The target was DNA-directed RNA polymerase subunit beta from Nocardia, possibly a single domain of it.

Target sequence: MDNTQALQSRRDAVLELERRFYQVRCGLPAHIRPDWARIEFVVGSVGAVTMPAHIGAPVKVHLKERPHGRLGPIISHPRSKRWTFLVCPDLPGDQALFAELFRHNVTVAPCGSEIALPSPGASPVGYREWVYKPTDGFRPAGTEVIAAFRWCLSRQNPVTW

Starting minibinder sequence: MTIKELIKSLKKELKKILKKVIKEKYPDLDDDDADRKVDYLFDFIQDQLFGDIDDIVEVDFEKIVKDFLKYLKLYVKKL

Predicted complex (target, then binder):
Amino acid sequence: MDNTQALQSRRDAVLELERRFYQVRCGLPAHIRPDWARIEFVVGSVGAVTMPAHIGAPVKVHLKERPHGRLGPIISHPRSKRWTFLVCPDLPGDQALFAELFRHNVTVAPCGSEIALPSPGASPVGYREWVYKPTDGFRPAGTEVIAAFRWCLSRQNPVTW
Amino acid sequence: MTIKELIKSLKKELKKILKKVIKEKYPDLDDDDADRKVDYLFDFIQDQLFGDIDDIVEVDFEKIVKDFLKYLKLYVKKL
């Protein structure tokens, strides 16, 4: 095995170890997408809510400061300045809700879409990084994240189109 | 035409279509607000698809287009 093949084999092994950590320890149904060398999961039993980072930061603080508050997994997308909250999917398919969220650039990942997880070996400075890395299977409900979002907005000036 | 130029041209055409969909669904948006929403959504989808790929030397253009269209279709349902 030449040096290039040995380096690639080591990256593949590290990638599989991290995938297994997400699956076994975190309850994330993670798979490796070999064409991009990254770890992803398909939205279904695990949901995702993405918002601008400047909104996500106070939402994170609020979720932690609530009575019995726990943080779930939160992914940073530094290039697009977005945070993705991983959730238990309980949000209704309600057009009024979608319109409210869209007004503030908040996106609920649709069932069947894929969410990329922070993946080792993709870049020395990865585009995706954990704001809060999971160590167990806990995730807040999507409705809890949206409630925190609404609370944070109520303390700000109203947004106009 | 390079792969980057083809992707740029495709994104421009897809943004026009998405803008029409957004303005039909949210008719109170003015043109500038609609453009900003389109750009925001495309930046998000692009970041999901290509955020870690700056170091990838060779990219299958057909796969990029298929993945982009797949994600765009899925996320439009949530508008």
């Amino acid at each position: 095995m030449d040096n290039t093949q040995a380096l690639q084999s080591r990256r593949d092994a590290v990638l599989e170890l991290e995938r297994r950590f997400y699956q076994v320890r975190c309850g994330l149904p993670a798979h490796i997408r070999p064409d991009w060398a990254r770890i992803e999961f398909v939205v279904g039993s695990v949901g995702a809510v993405t918002m601008p980072a400047h909104i996500g930061a106070p939402v994170k603080v609020h979720l932690k400061e609530r009575p019995h508050g726990r943080l779930g997994p939160i992914i940073s997308h530094p290039r697009s300045k977005r945070w993705t909250f991983l959730v238990c999917p309980d949000l209704p398919g309600d057009q009024a809700l979608f319109a409210e969220l869209f007004r503030h650039n908040v996106t609920v990942a649709p069932c069947g879409s894929e969410i990329a997880l922070p993946s080792p070996g993709a870049s020395p400075v990865g585009y995706r990084e954990w704001v809060y890395k999971p160590t167990d299977g806990f995730r807040p409900a999507g409705t809890e994240v949206i409630a925190a979002f609404r609370w944070c907005l109520s303390r700000q000036n109203p947004v106009t189109w | 035409m390079t792969i980057k130029e083809l992707i740029k041209s495709l994104k421009k055409e897809l943004k026009k279509i998405l803008k029409k969909v957004i303005k039909e669904k949210y008719p109170d948006l003015d043109d500038d607000d609609a453009d900003r929403k389109v750009d925001y959504l495309f930046d998000f989808i692009q970041d999901q698809l290509f955020g870690d790929i700056d170091d990838i030397v060779e990219v299958d253009f057909e796969k990029i287009v298929k993945d982009f269209l797949k994600y765009l279709k899925l996320y439009v349902k949530k508008l």

All structures and binding outcomes here came from computational prediction, and none was measured.

The first design made the substitution K25G in helix 1 of the starting binder, where the lysine hydrogen-bonded to the target's Q95. It was predicted to weaken binding sharply, and the start remained the template for further designs. No reliable bound pose emerged. Glycine's flexibility may have unsettled the helix, which could matter more than one hydrogen bond.

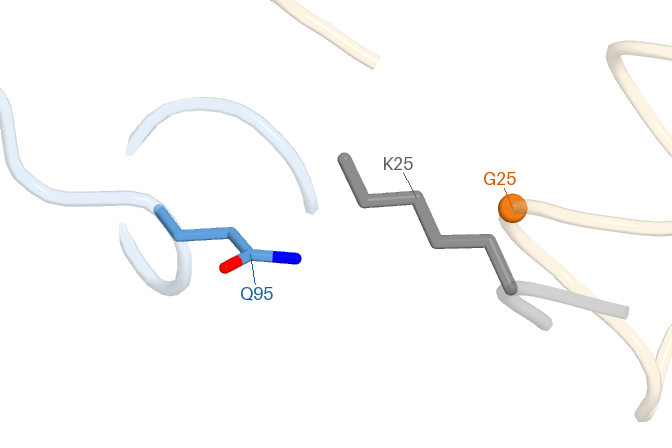
K25G near the target's Q95, with the old side chain in gray, the new one in orange and the target's residues in blue. Throughout, dashed lines are the polar contacts of just the one model drawn; a bond that most other predictions lack is treated as absent in the text.

D47S and K77Q were tried together. In helix 2, D47 hydrogen-bonded to the target's H77 and S80 and, through its backbone, to R128; the binder's K77, in helix 3, only grazed the target's F98. The pair was expected to reduce affinity. S47 scarcely reached those partners, and Q77 made no lasting contact. Losing the aspartate's bonds was the likelier cause, though the substitutions were not separated.

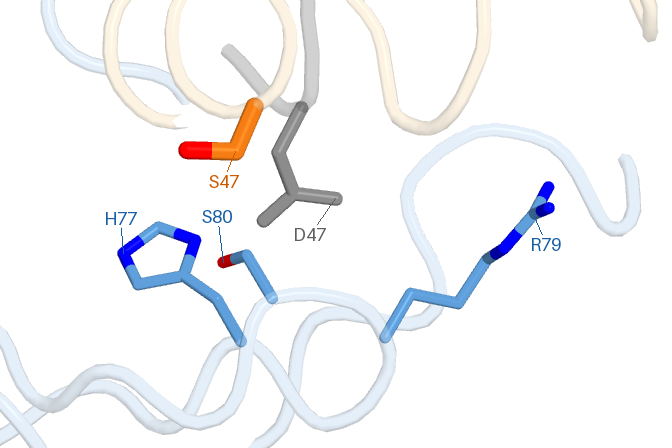
D47S with the target's H77, R79 and S80.

K37S shortened a helix 2 lysine that lay against the target's F102 and W161 and hydrogen-bonded to N105 and the backbone of F102 and R103. Binding was predicted to weaken. Serine kept only the packing against F102, probably being too short to span these partners.

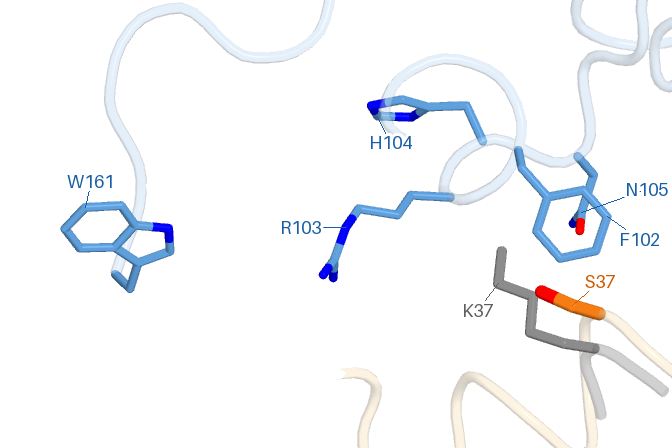
K37S with the target's F102, R103, H104, N105 and W161.

Two loop substitutions, G51N and D55S, came next. G51 brushed the target's R79, Y127 and R128, while D55 had no regular partner. Predicted affinity was essentially unchanged, and neither was kept. N51 rested against the target's W36 and Y127 and hydrogen-bonded to R128 and the W36 backbone, while S55 stayed free. Losses elsewhere, including the bond from D47 to the target's H77, may have offset the gains.

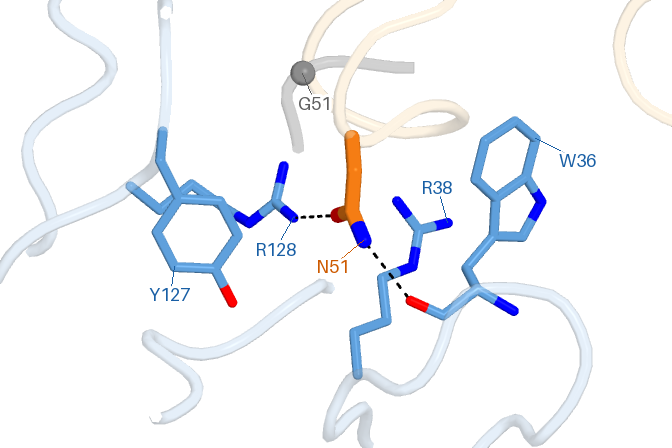
G51N with the target's W36, R38, Y127 and R128.

D47H put a ring in place of the aspartate that bonded to the target's H77, S80 and R128. This was expected to reduce affinity. Histidine lay against R79 and S80 and kept the backbone bond to R128, but lost the bonds to H77 and S80. Like serine, it lacked a negative charge, which probably suited this arginine-rich patch.

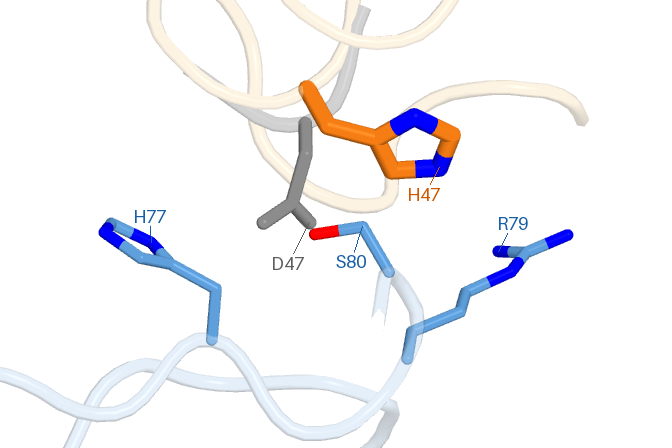
D47H with the target's H77, R79 and S80.

Another design replaced two tyrosines, with Y26I and Y71E. Y26, in the loop after helix 1, sat against the target's A99 and F102; Y71, in helix 3, touched E114 and hydrogen-bonded to its backbone. Together they were predicted to strengthen binding, and this design became the template.

I26 retained the A99 contact, while E71 kept the backbone bond and added a hydrogen bond to the target's S113. Salt bridges also appeared from the binder's D28 to R103 and from D47 to R82. Better polar pairing may explain the gain, but neither substitution could be credited alone. The bond from K25 to the target's Q95 disappeared, suggesting that it was dispensable.

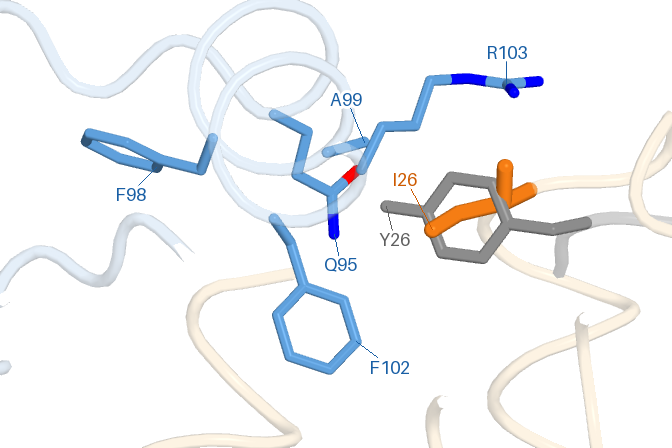
Y26I with the target's Q95, F98, A99, F102 and R103.

D47P was made on this template, where the aspartate bridged to the target's R82 and hydrogen-bonded to S80 and Y127. A steep fall in affinity was expected, and the model could not place the binder with confidence. Proline removed both the charge and a backbone hydrogen-bond donor, and probably distorted helix 2.

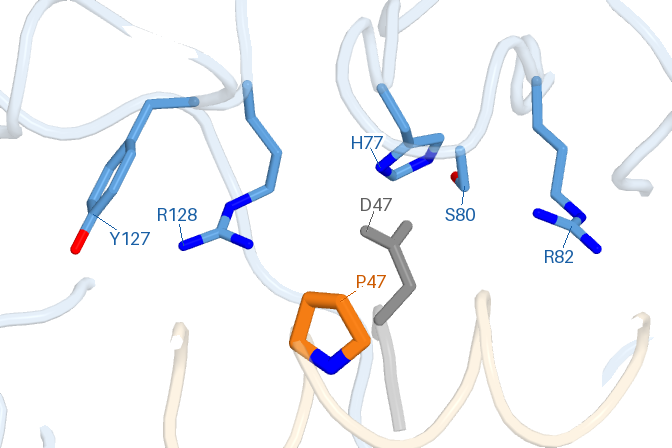
D47P with the target's H77, S80, R82, Y127 and R128.

V59A trimmed a loop residue that only skimmed the target's W36. It made no appreciable difference to predicted binding and was not adopted. Alanine had no consistent contact, and the valine had presumably contributed little.

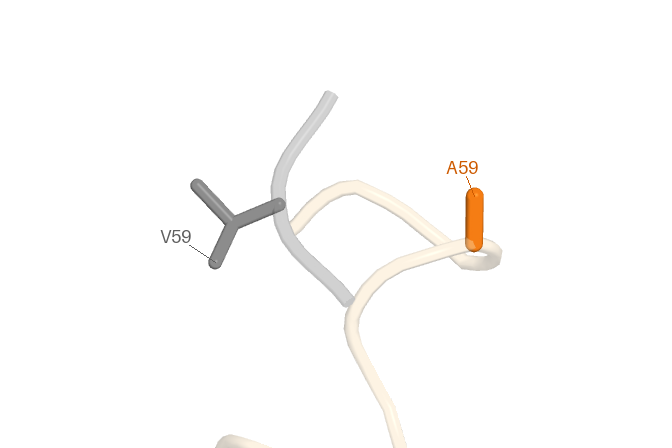
V59A, with the old binder laid onto the new pose and no target residue close enough to draw.

In helix 2, Q48R replaced a glutamine that hydrogen-bonded to the backbone of the target's E114 and, through its own backbone, to R128. Binding was predicted to weaken greatly. Arginine reached S113 and I115 and kept the R128 bond, but the E114 bond vanished, as did the salt bridge from D47 to the target's R82. A longer, charged side chain seemed to fit poorly against this strand.

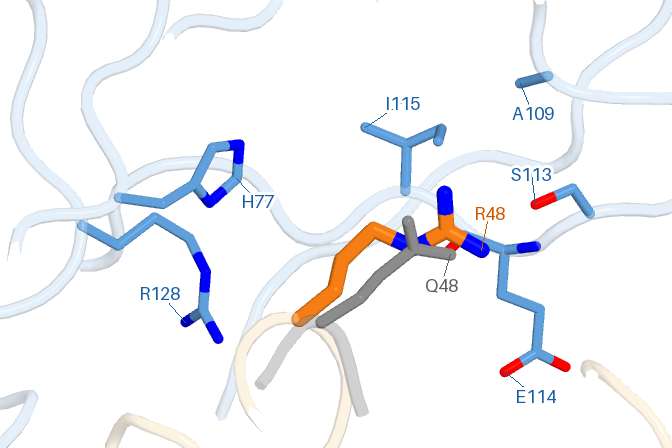
Q48R with the target's H77, A109, S113, E114, I115 and R128.

I56R changed a loop isoleucine that had no persistent target contact in the template. The substitution was expected to enhance affinity and was carried into a new template. Arginine made no persistent contact either, so the interface did not explain the gain. A charged residue may simply have suited this loop better than a hydrophobic one.

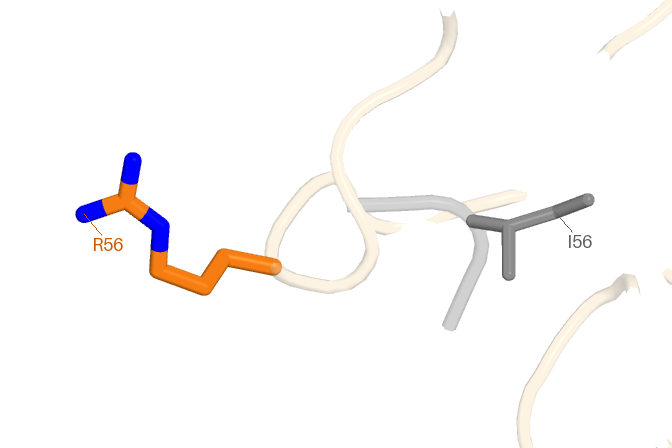
I56R, with the old binder laid onto the new pose and no target residue near enough to show.

Y40N removed a helix 2 ring that lay against the target's R82, F102 and N105 and hydrogen-bonded to R82 and the N105 backbone. Predicted binding held about level, and the template stayed. Asparagine still bonded to R82 and N105, while the binder's I22 and I26 picked up contact with F102, perhaps compensating for the ring.

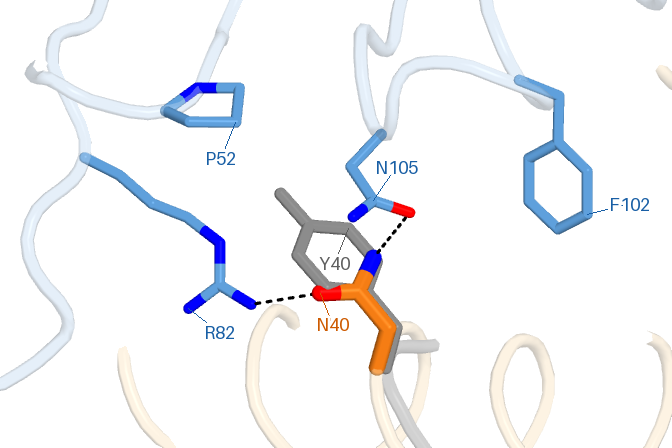
Y40N with the target's P52, R82, F102 and N105.

Near the end of helix 3, K78Q altered a lysine that stretched across the target's F98, V108, A109 and P110. Affinity was expected to stay much the same, so the lysine was retained. Glutamine kept the F98 contact and hydrogen-bonded to the V108 backbone, suggesting that a positive charge was unnecessary here.

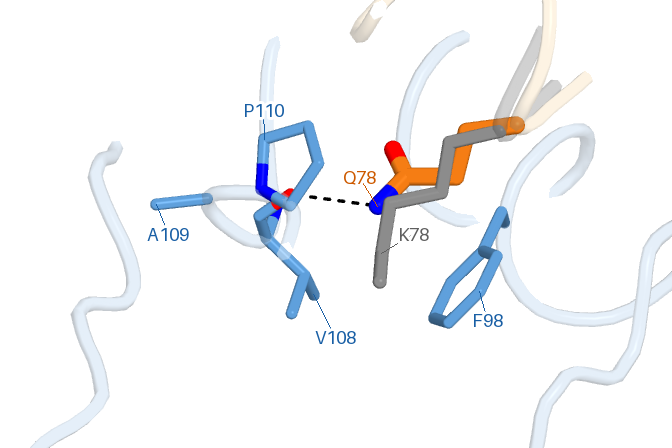
K78Q with the target's F98, V108, A109 and P110.

K78Q was then combined with E58G, again replacing the lysine on the target's F98 and V108 to P110, along with a loop glutamate that had no stable partner. This design was predicted to weaken binding severely. Q78 behaved as before and G58 stayed off the target, but D47 lost its links to the target's R82 and Y127, and Q48 its bond to S113. Since K78Q alone was neutral, E58G was the likely cause, alone or in combination, possibly by loosening the loop between helices 2 and 3.

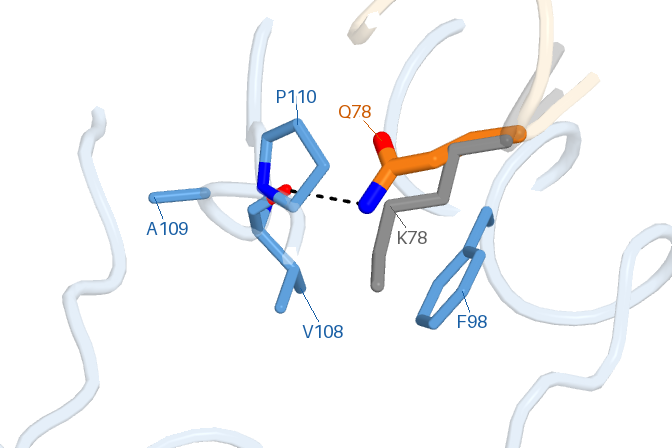
K78Q, in the design also carrying E58G, with the target's F98, V108, A109 and P110.

Q48D shortened the glutamine, which in this template bonded to the target's S113, the E114 backbone and R128. The model pointed to a large reduction in affinity. Aspartate bonded only through its backbone, to R38 and R128, and D47 again lost its bridge to the target's R82. With the arginine result, this suggested a need for glutamine's length and neutral amide.

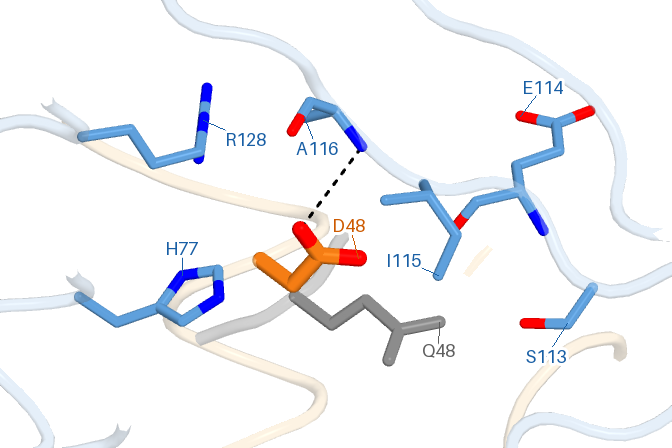
Q48D with the target's H77, S113, E114, I115, A116 and R128.

Y75E exchanged a helix 3 ring resting on the target's A109 and P110 for an acid. Much weaker binding was predicted. Glutamate touched only P110, and the binder's K78 also lost contact with A109. A charged group was probably a poor cover for this nonpolar loop.

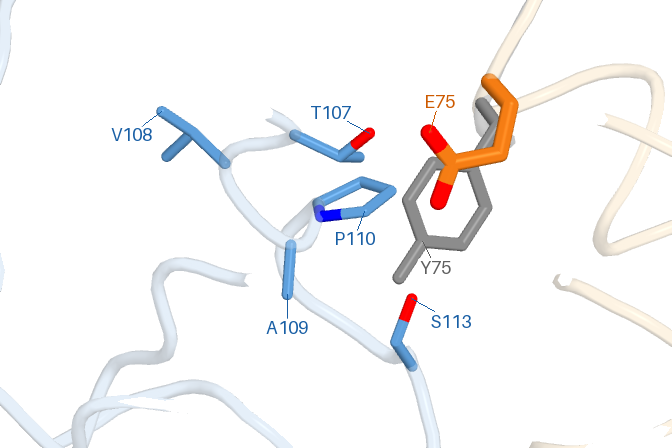
Y75E with the target's T107, V108, A109, P110 and S113.

Y40F took the hydroxyl from the tyrosine that contacted the target's R82, F102 and N105. No real change in affinity was expected, and it was not carried forward. Phenylalanine made no hydrogen bonds but nestled against F102, N105 and T107. Alongside Y40N, this suggested that either packing or polar bonding could serve here.

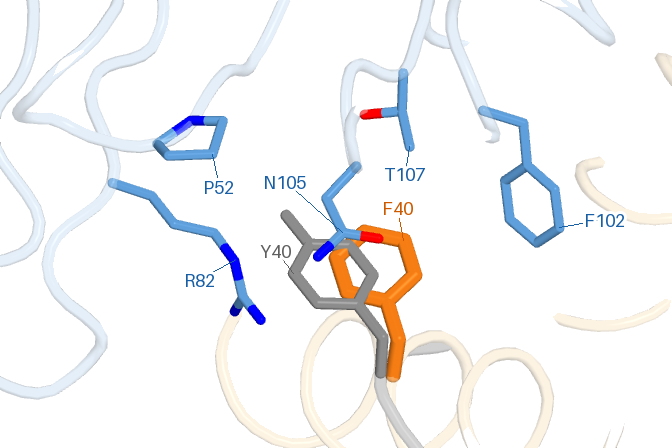
Y40F with the target's P52, R82, F102, N105 and T107.

I53L reshaped a loop side chain lying on the target's W36. This left predicted binding about where it was, and the template was kept. Leucine also lay on W36, which apparently accepted either hydrophobic shape.

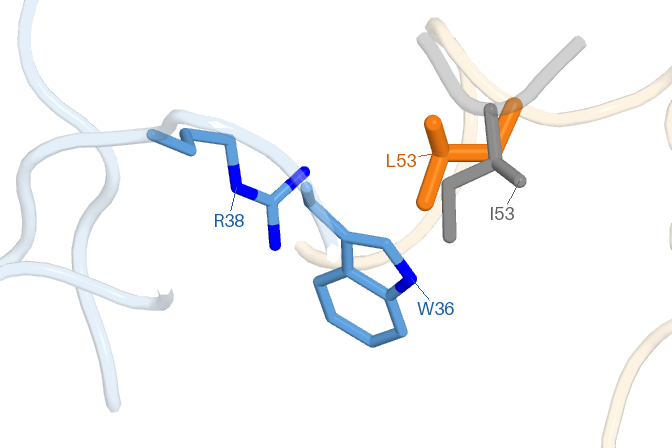
I53L with the target's W36 and R38.

I26M lengthened the loop residue that touched the target's A99 and R103. It was predicted neither to strengthen nor to weaken binding noticeably, so isoleucine stayed. Methionine kept both contacts and reached F102, but extra packing there seemed to add little.

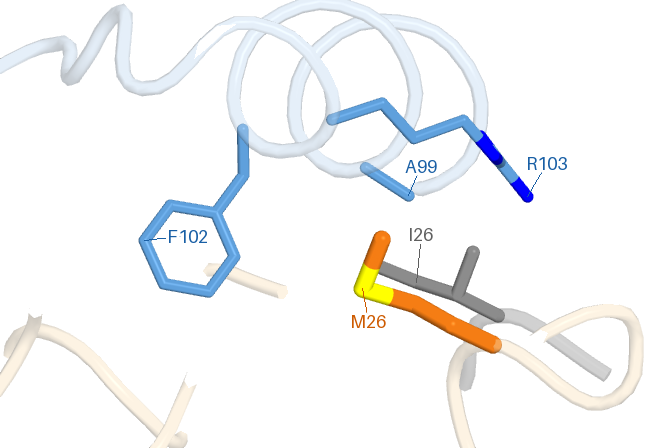
I26M with the target's A99, F102 and R103.

The best design carried Y26I, Y71E and I56R. It was predicted to bind far more strongly than the start, with a confidently modelled interface.

Final sequence: MTIKELIKSLKKELKKILKKVIKEKIPDLDDDDADRKVDYLFDFIQDQLFGDIDDRVEVDFEKIVKDFLKELKLYVKKL

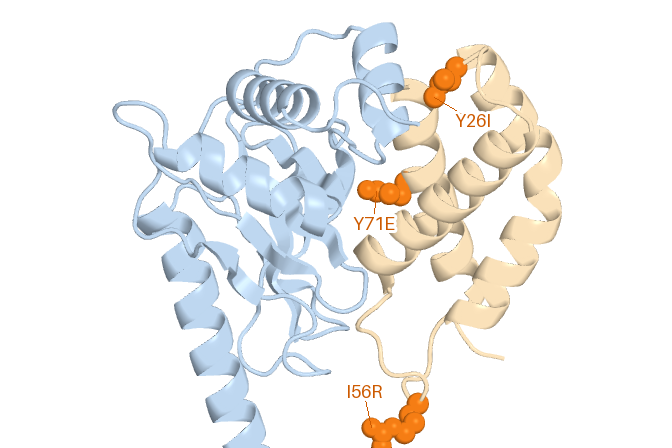
The final complex, with the target in pale blue, the binder in pale orange and side chains that differ from the start as orange spheres.

The predictions favored an interface carried by helices 2 and 3. Helix 2 did best with a long lysine at 37 reaching the target's F102, R103 and N105, an aspartate at 47 beside S80 and R82, and a neutral glutamine at 48 against S113 and E114. Helix 3 favored the tyrosine ring at 75 over the target's A109 and P110. Glutamate at 71, facing S113, and isoleucine at 26, on A99, were favored as a pair, and arginine was preferred to isoleucine at 56 despite making no steady contact.

Positions 26, 40, 53, 59 and 78 tolerated the alternatives tried on their own without a predicted gain. The predictions argued against serine at 37, replacing the aspartate at 47, either charge at 48, an acid at 75, and glycine at 25 or, less certainly, at 58.